Minibinder variants against the UPF0102 protein AUK03_16110

The target is the UPF0102 protein AUK03_16110 from Chloroflexota, used here as this sequence: MTAGQGKQRKALGQLGEDYAAGYLIRQGYTVLTRNWRTRAGELDIVARDGAWLVFVEVRARRRGRANQAPTLGRPEDSVTPAKQARLVAMAEAYLFEHPWDGPWRIDVVALELRPNGAVARLNHLKDAVEGRS

The starting binder is: MSEAERVRREIARLLRRYLAADEEERRRLARELARAMARLPRDSPDKGRVDVLAMMIERYDARPSRWPILERAVRRFLAR

All structures and effects on binding described here come from computation, not from experiment.

What happens when the starting binder receives p.Asp51Val/p.Val52Met, two neighbouring mutations in its third helix?

Prediction: The design ranks far lower, and the start is kept. Binder Asp51 only grazes target Ala40, while binder Val52 rests against target Ala40 and Ala89. The variant cannot be placed reliably on the target. Methionine may be too long for this spot, but the two mutations cannot be judged separately.

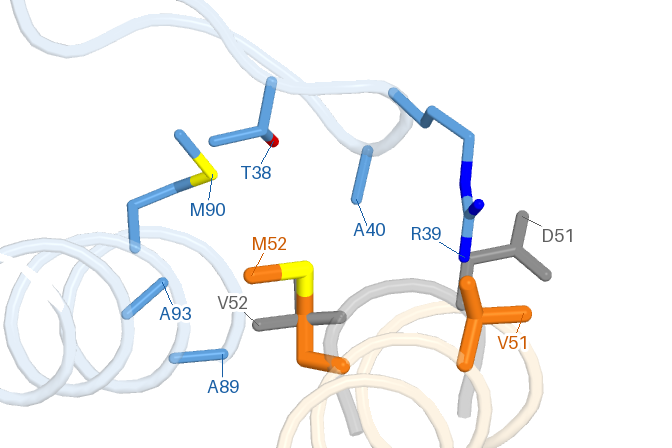
The p.Asp51Val/p.Val52Met sites near target Ala40 and Ala89, with old side chains in gray, new ones in orange and target residues in blue. The close-ups each come from a single predicted structure, whose polar contacts are dashed; the discussion ignores those that don't recur across predictions.

How does the start respond to p.Arg72Tyr/p.Ala73His in its fourth helix?

Prediction: The modelled interface deteriorates sharply, and both mutations are dropped. The original residues each brush target Glu92, and binder Arg72 also brushes target Trp104. No dependable complex emerges with the two rings in place, a loss that such light contacts do little to explain.

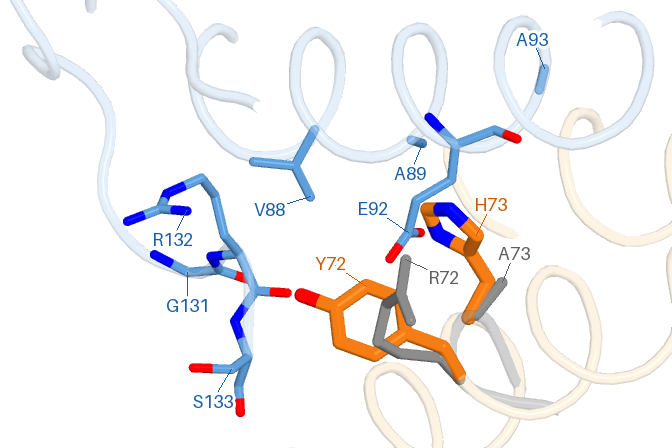
The p.Arg72Tyr/p.Ala73His variant laid onto the earlier design's pose, near target Val88, Ala89 and Glu92.

What does p.Val52Tyr do on its own?

Prediction: It is expected to reduce affinity greatly, so valine stays. The binder's valine sits against target Ala40 and Ala89, whereas tyrosine leaves the binding arrangement uncertain. Small alanines let a helix approach closely, which probably leaves too little room for an aromatic ring.

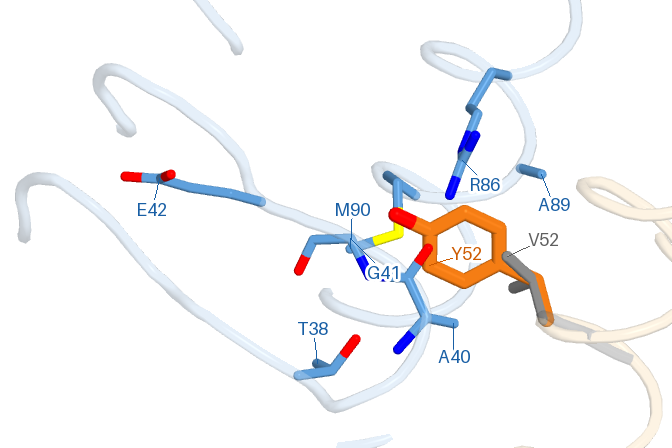
The p.Val52Tyr variant laid onto the earlier design's pose, near target Ala40, Arg86, Ala89 and Met90.

Where does p.Ile69Ser, in the fourth helix, rank against the start?

Prediction: It ranks about the same and is not carried forward. Binder Ile69 touches target Leu95 and Phe96. The small, polar serine keeps only Phe96, while binder Val52 gains contact with target Met90. A large hydrophobic side chain seems dispensable at position 69.

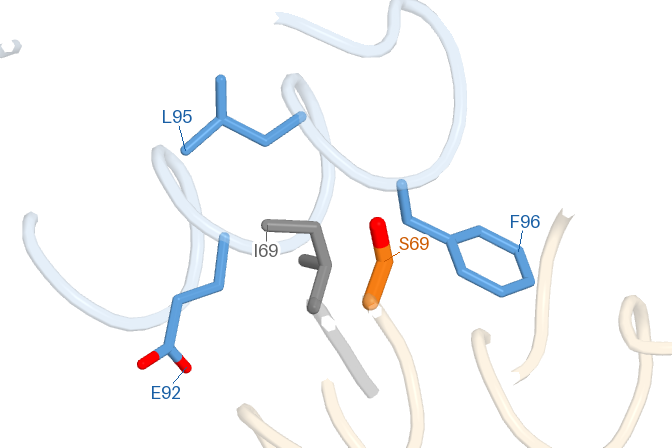
The p.Ile69Ser site beside target Glu92, Leu95 and Phe96.

What follows from p.Tyr60Ile in the third helix?

Prediction: The modelled interaction gets stronger, making this the best design so far. Tyrosine and isoleucine both lie against target Phe96, but contacts appear elsewhere: binder Arg49 meets target Ala89, and binder Val52 and Met55 meet target Ala93. The smaller hydrophobic side chain may let the whole helix settle more snugly.

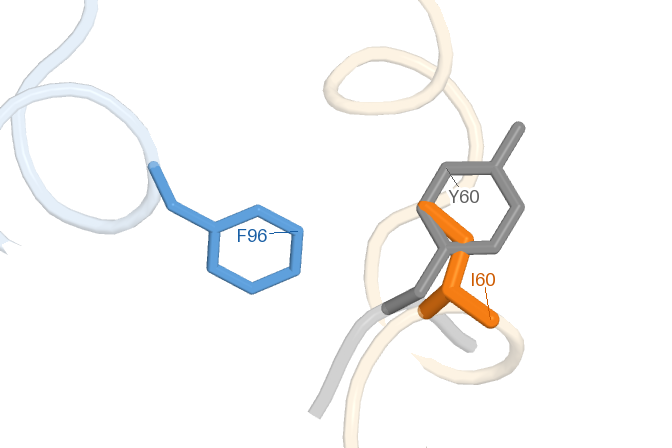
The p.Tyr60Ile site beside target Phe96.

With Ile60 in the binder, what is the effect of p.Met56Gly/p.Arg66Lys, in the third and fourth helices?

Prediction: The design ranks much lower and is set aside. Binder Met56 contacts target Glu92 and Phe96, while binder Arg66 lies against target Phe96 and Pro99 and hydrogen-bonds to the Phe96 backbone. The variant has no trustworthy bound model. Glycine removes packing and can loosen a helix, and lysine lacks arginine's flat hydrogen-bonding group, so either could be responsible.

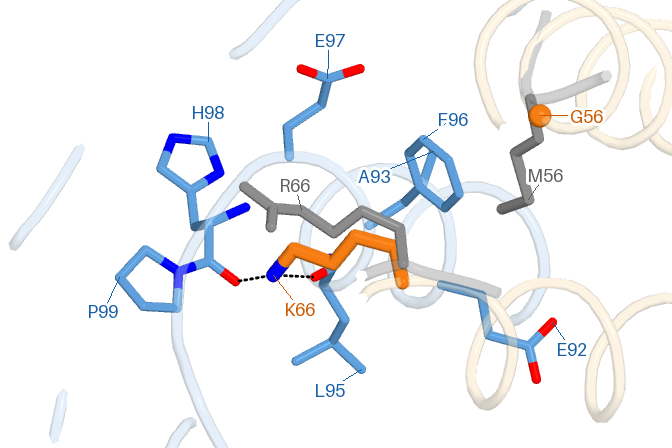
The p.Met56Gly/p.Arg66Lys sites with target Glu92, Phe96 and Pro99.

How does p.Arg49Pro, in the third helix, compare with the best design so far?

Prediction: The modelled interface improves greatly, and proline is carried forward. Both residues touch target Ala85 and Ala89, so the contacts alone do not explain the gain. Proline's compact, nonpolar ring may suit these alanines better than a long, charged chain, and its rigidity may help early in a helix.

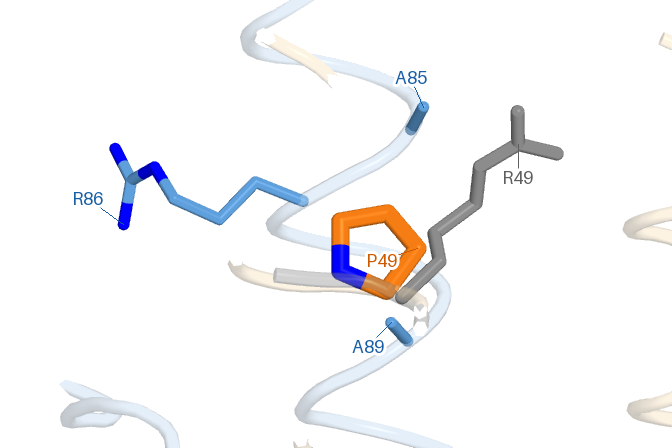
The p.Arg49Pro site facing target Ala85, Arg86 and Ala89.

What comes of adding p.Arg59Lys/p.Ala73Glu, in the third and fourth helices?

Prediction: The pair is expected to enhance affinity and joins the best design so far. Binder Lys59 keeps arginine's contact with target Phe96 and salt bridge to target Glu97, without its close approach to the positive target Arg39. Binder Ala73 only skims target Glu92, whereas glutamate reaches target Ala89, though it sits near the like charge of Glu92. Binder Val52 and Ile69 also gain contacts with target Met90 and Glu92, respectively. Relief of repulsion at position 59 and added packing are both plausible, but neither mutation is tested alone.

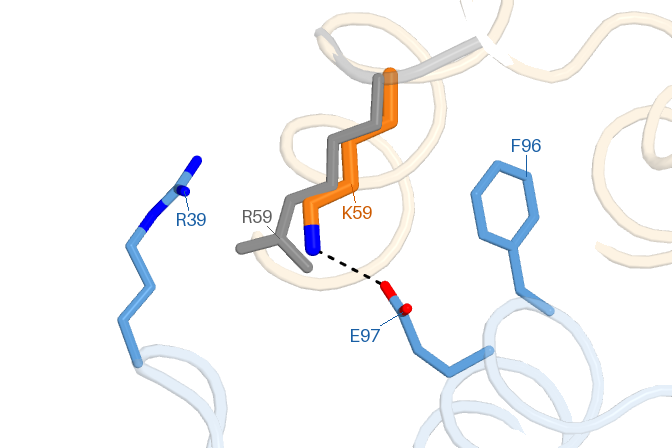
The p.Arg59Lys site among target Arg39, Phe96 and Glu97.

What happens to this design with p.Pro49Tyr?

Prediction: The modelled interaction gets much weaker, so proline remains. Binder Pro49 now nestles against target Ala85, Arg86 and Ala89, while the tyrosine variant finds no convincing placement. Together with the arginine result, this suggests that large side chains fit poorly here, or that proline's backbone constraint matters.

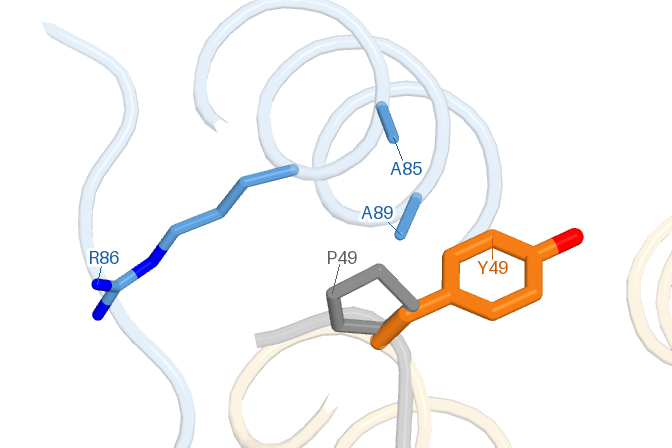
The p.Pro49Tyr site facing target Ala85, Arg86 and Ala89.

What does p.Arg63Ala do in the loop between the third and fourth helices?

Prediction: The ranking is essentially unchanged, and the mutation is not adopted. Binder Arg63 forms a salt bridge with target Glu97, whereas alanine makes no lasting contact. The bridge appears to add little, perhaps because binder Lys59 already pairs with that glutamate.

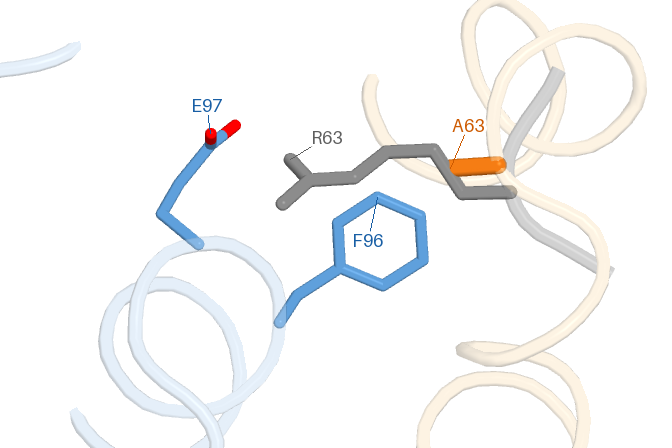
The p.Arg63Ala site near target Phe96 and Glu97.

How does the design fare with p.Arg66Gly/p.Arg72Ala, both in the fourth helix?

Prediction: The modelled interface deteriorates severely, and both arginines stay. Binder Gly66 only grazes target Phe96, losing the backbone hydrogen bond and the contact with target Pro99. Binder Ala72 gives up a salt bridge to target Glu92. Elsewhere, binder Val52 leaves target Met90, and binder Arg63 trades its bridge to target Glu97 for contact with Phe96. The lost polar links probably matter, though their shares are unknown.

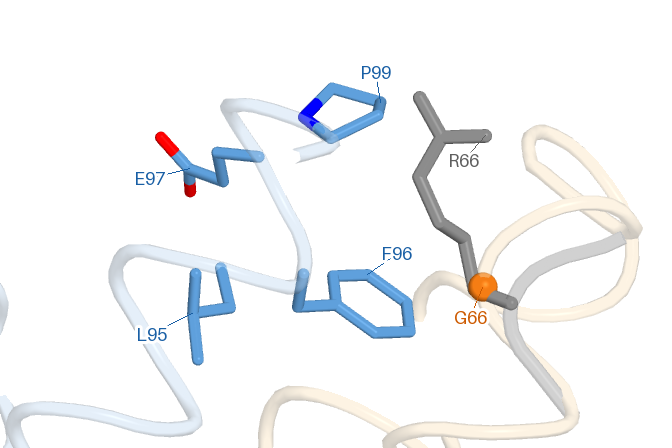
The p.Arg66Gly site with target Leu95, Phe96 and Pro99.

Where does p.Pro49Ala/p.Arg72Glu rank?

Prediction: It ranks far lower than the best design so far, which stands. Binder Pro49 contacts target Ala85, Arg86 and Ala89, and binder Arg72 pairs with target Glu92, but the variant's contacts cannot be assigned reliably. Alanine lacks proline's ring, and glutamate could turn attraction into repulsion. Either or both may contribute.

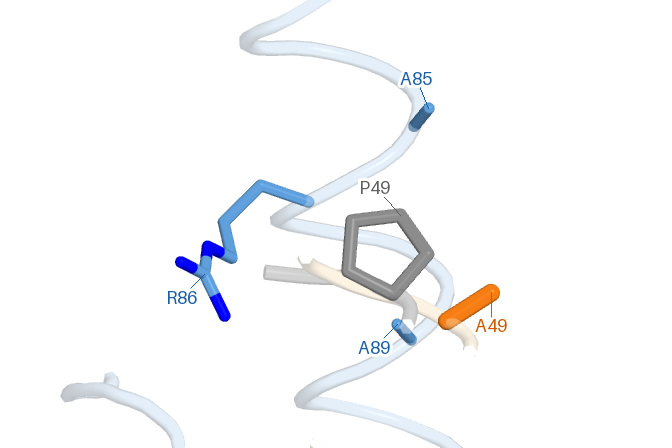
The p.Pro49Ala site facing target Ala85, Arg86 and Ala89.

What is the effect of reversing a charge in the loop with p.Arg63Glu?

Prediction: The modelled interaction stays about as strong, and arginine is retained. The salt bridge to target Glu97 disappears, and the new glutamate has no persistent partner on the target. As with alanine, the result suggests that charge matters little here.

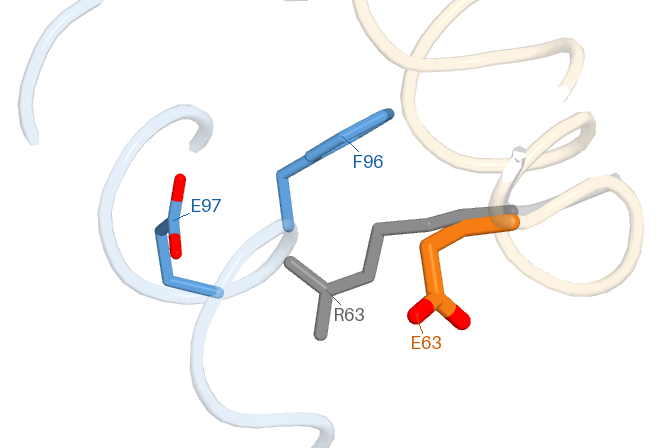
The p.Arg63Glu site near target Phe96 and Glu97.

What about p.Val52Met/p.Met55Gly, a turn apart in the third helix?

Prediction: The pair is expected to reduce affinity substantially and is discarded. Binder Val52 fits against target Ala89, Met90 and Ala93, and binder Met55 covers target Thr38, Arg39 and Ala40. The variant yields no reliable complex. Crowding at position 52 would fit all the larger residues tried there, but glycine also removes the side chain covering a neighbouring patch.

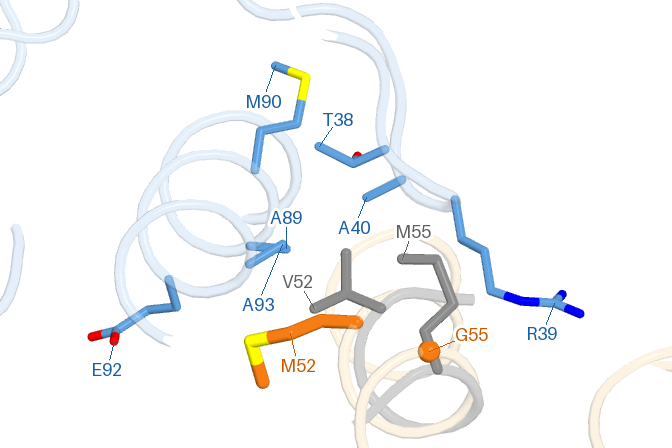
The p.Val52Met/p.Met55Gly sites with target Thr38, Arg39, Ala40, Ala89, Met90 and Ala93.

How does p.Arg63Asn/p.Ile69Val, in the loop and fourth helix, compare?

Prediction: It ranks lower and is not kept. Binder Asn63 loses the bridge to target Glu97 and only brushes target Phe96. Binder Val69 keeps isoleucine's contacts with target Glu92, Leu95 and Phe96. Binder Arg66 gains a hydrogen bond to the backbone of target Leu95, while binder Pro49 loses target Arg86. Since each position tolerates other single mutations, the cause is unclear.

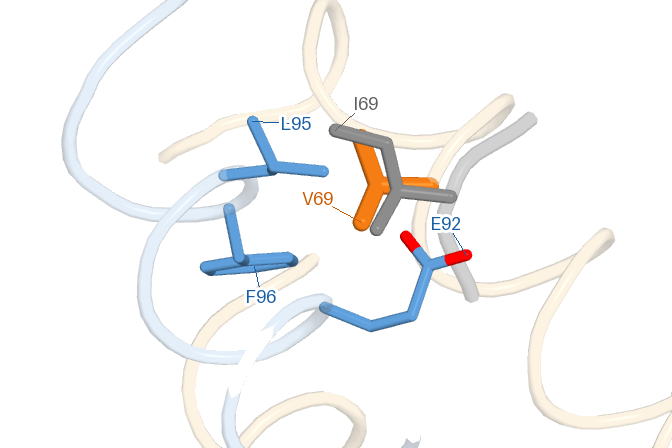
The p.Ile69Val site beside target Glu92, Leu95 and Phe96.

What does p.Arg76Lys do in the fourth helix?

Prediction: The modelled interaction gets far weaker, so arginine stays. Lysine preserves the salt bridge to target Glu92 but leaves target Val88, instead touching target Ser133 and hydrogen-bonding to the backbone of target Gly131. Binder Pro49, Met55 and Lys59 lose contacts with target Arg86, Arg39 and Phe96, respectively, while binder Met55 gains target Ala93 and binder Glu73 gains packing against Glu92. Arginine's shape, beyond its charge, seems to help seat the binder.

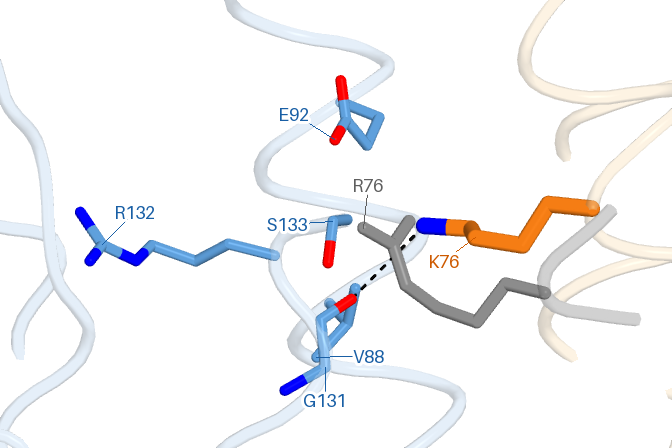
The p.Arg76Lys site with target Val88, Glu92, Gly131 and Ser133.

The best design overall carries p.Arg49Pro/p.Arg59Lys/p.Tyr60Ile/p.Ala73Glu and ranks far higher than the start: MSEAERVRREIARLLRRYLAADEEERRRLARELARAMARLPRDSPDKGPVDVLAMMIEKIDARPSRWPILEREVRRFLAR

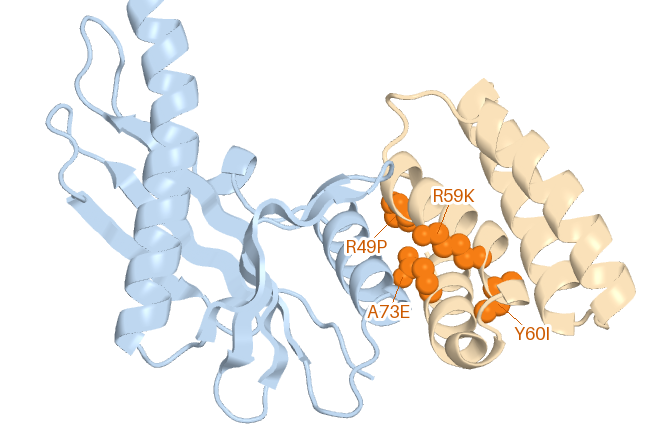
The final complex, with the target in pale blue, the binder in pale orange and side chains that differ from the start as orange spheres.

The predictions favor a binder that lays two helices against the target helix bearing Ala85 to Glu97, with compact, nonpolar side chains facing its alanines. Binder Pro49 and Val52 fill that role. Around target Phe96, the favored binder has isoleucine rather than tyrosine at 60, and against target Val88 and Glu92 it has arginine at 76.

Evidence from paired mutations is less specific. It supports keeping binder Met55 and Met56 for packing, Arg66 for its hydrogen bond to the target backbone, Arg72 for its salt bridge, and Lys59 together with Glu73. Binder positions 63 and 69 tolerate the single changes tried, though not the combination tested. The predictions disfavor bulky residues at 49 and 52, paired changes that strip interface side chains down to glycine, and lysine at 76, even though it keeps the charge.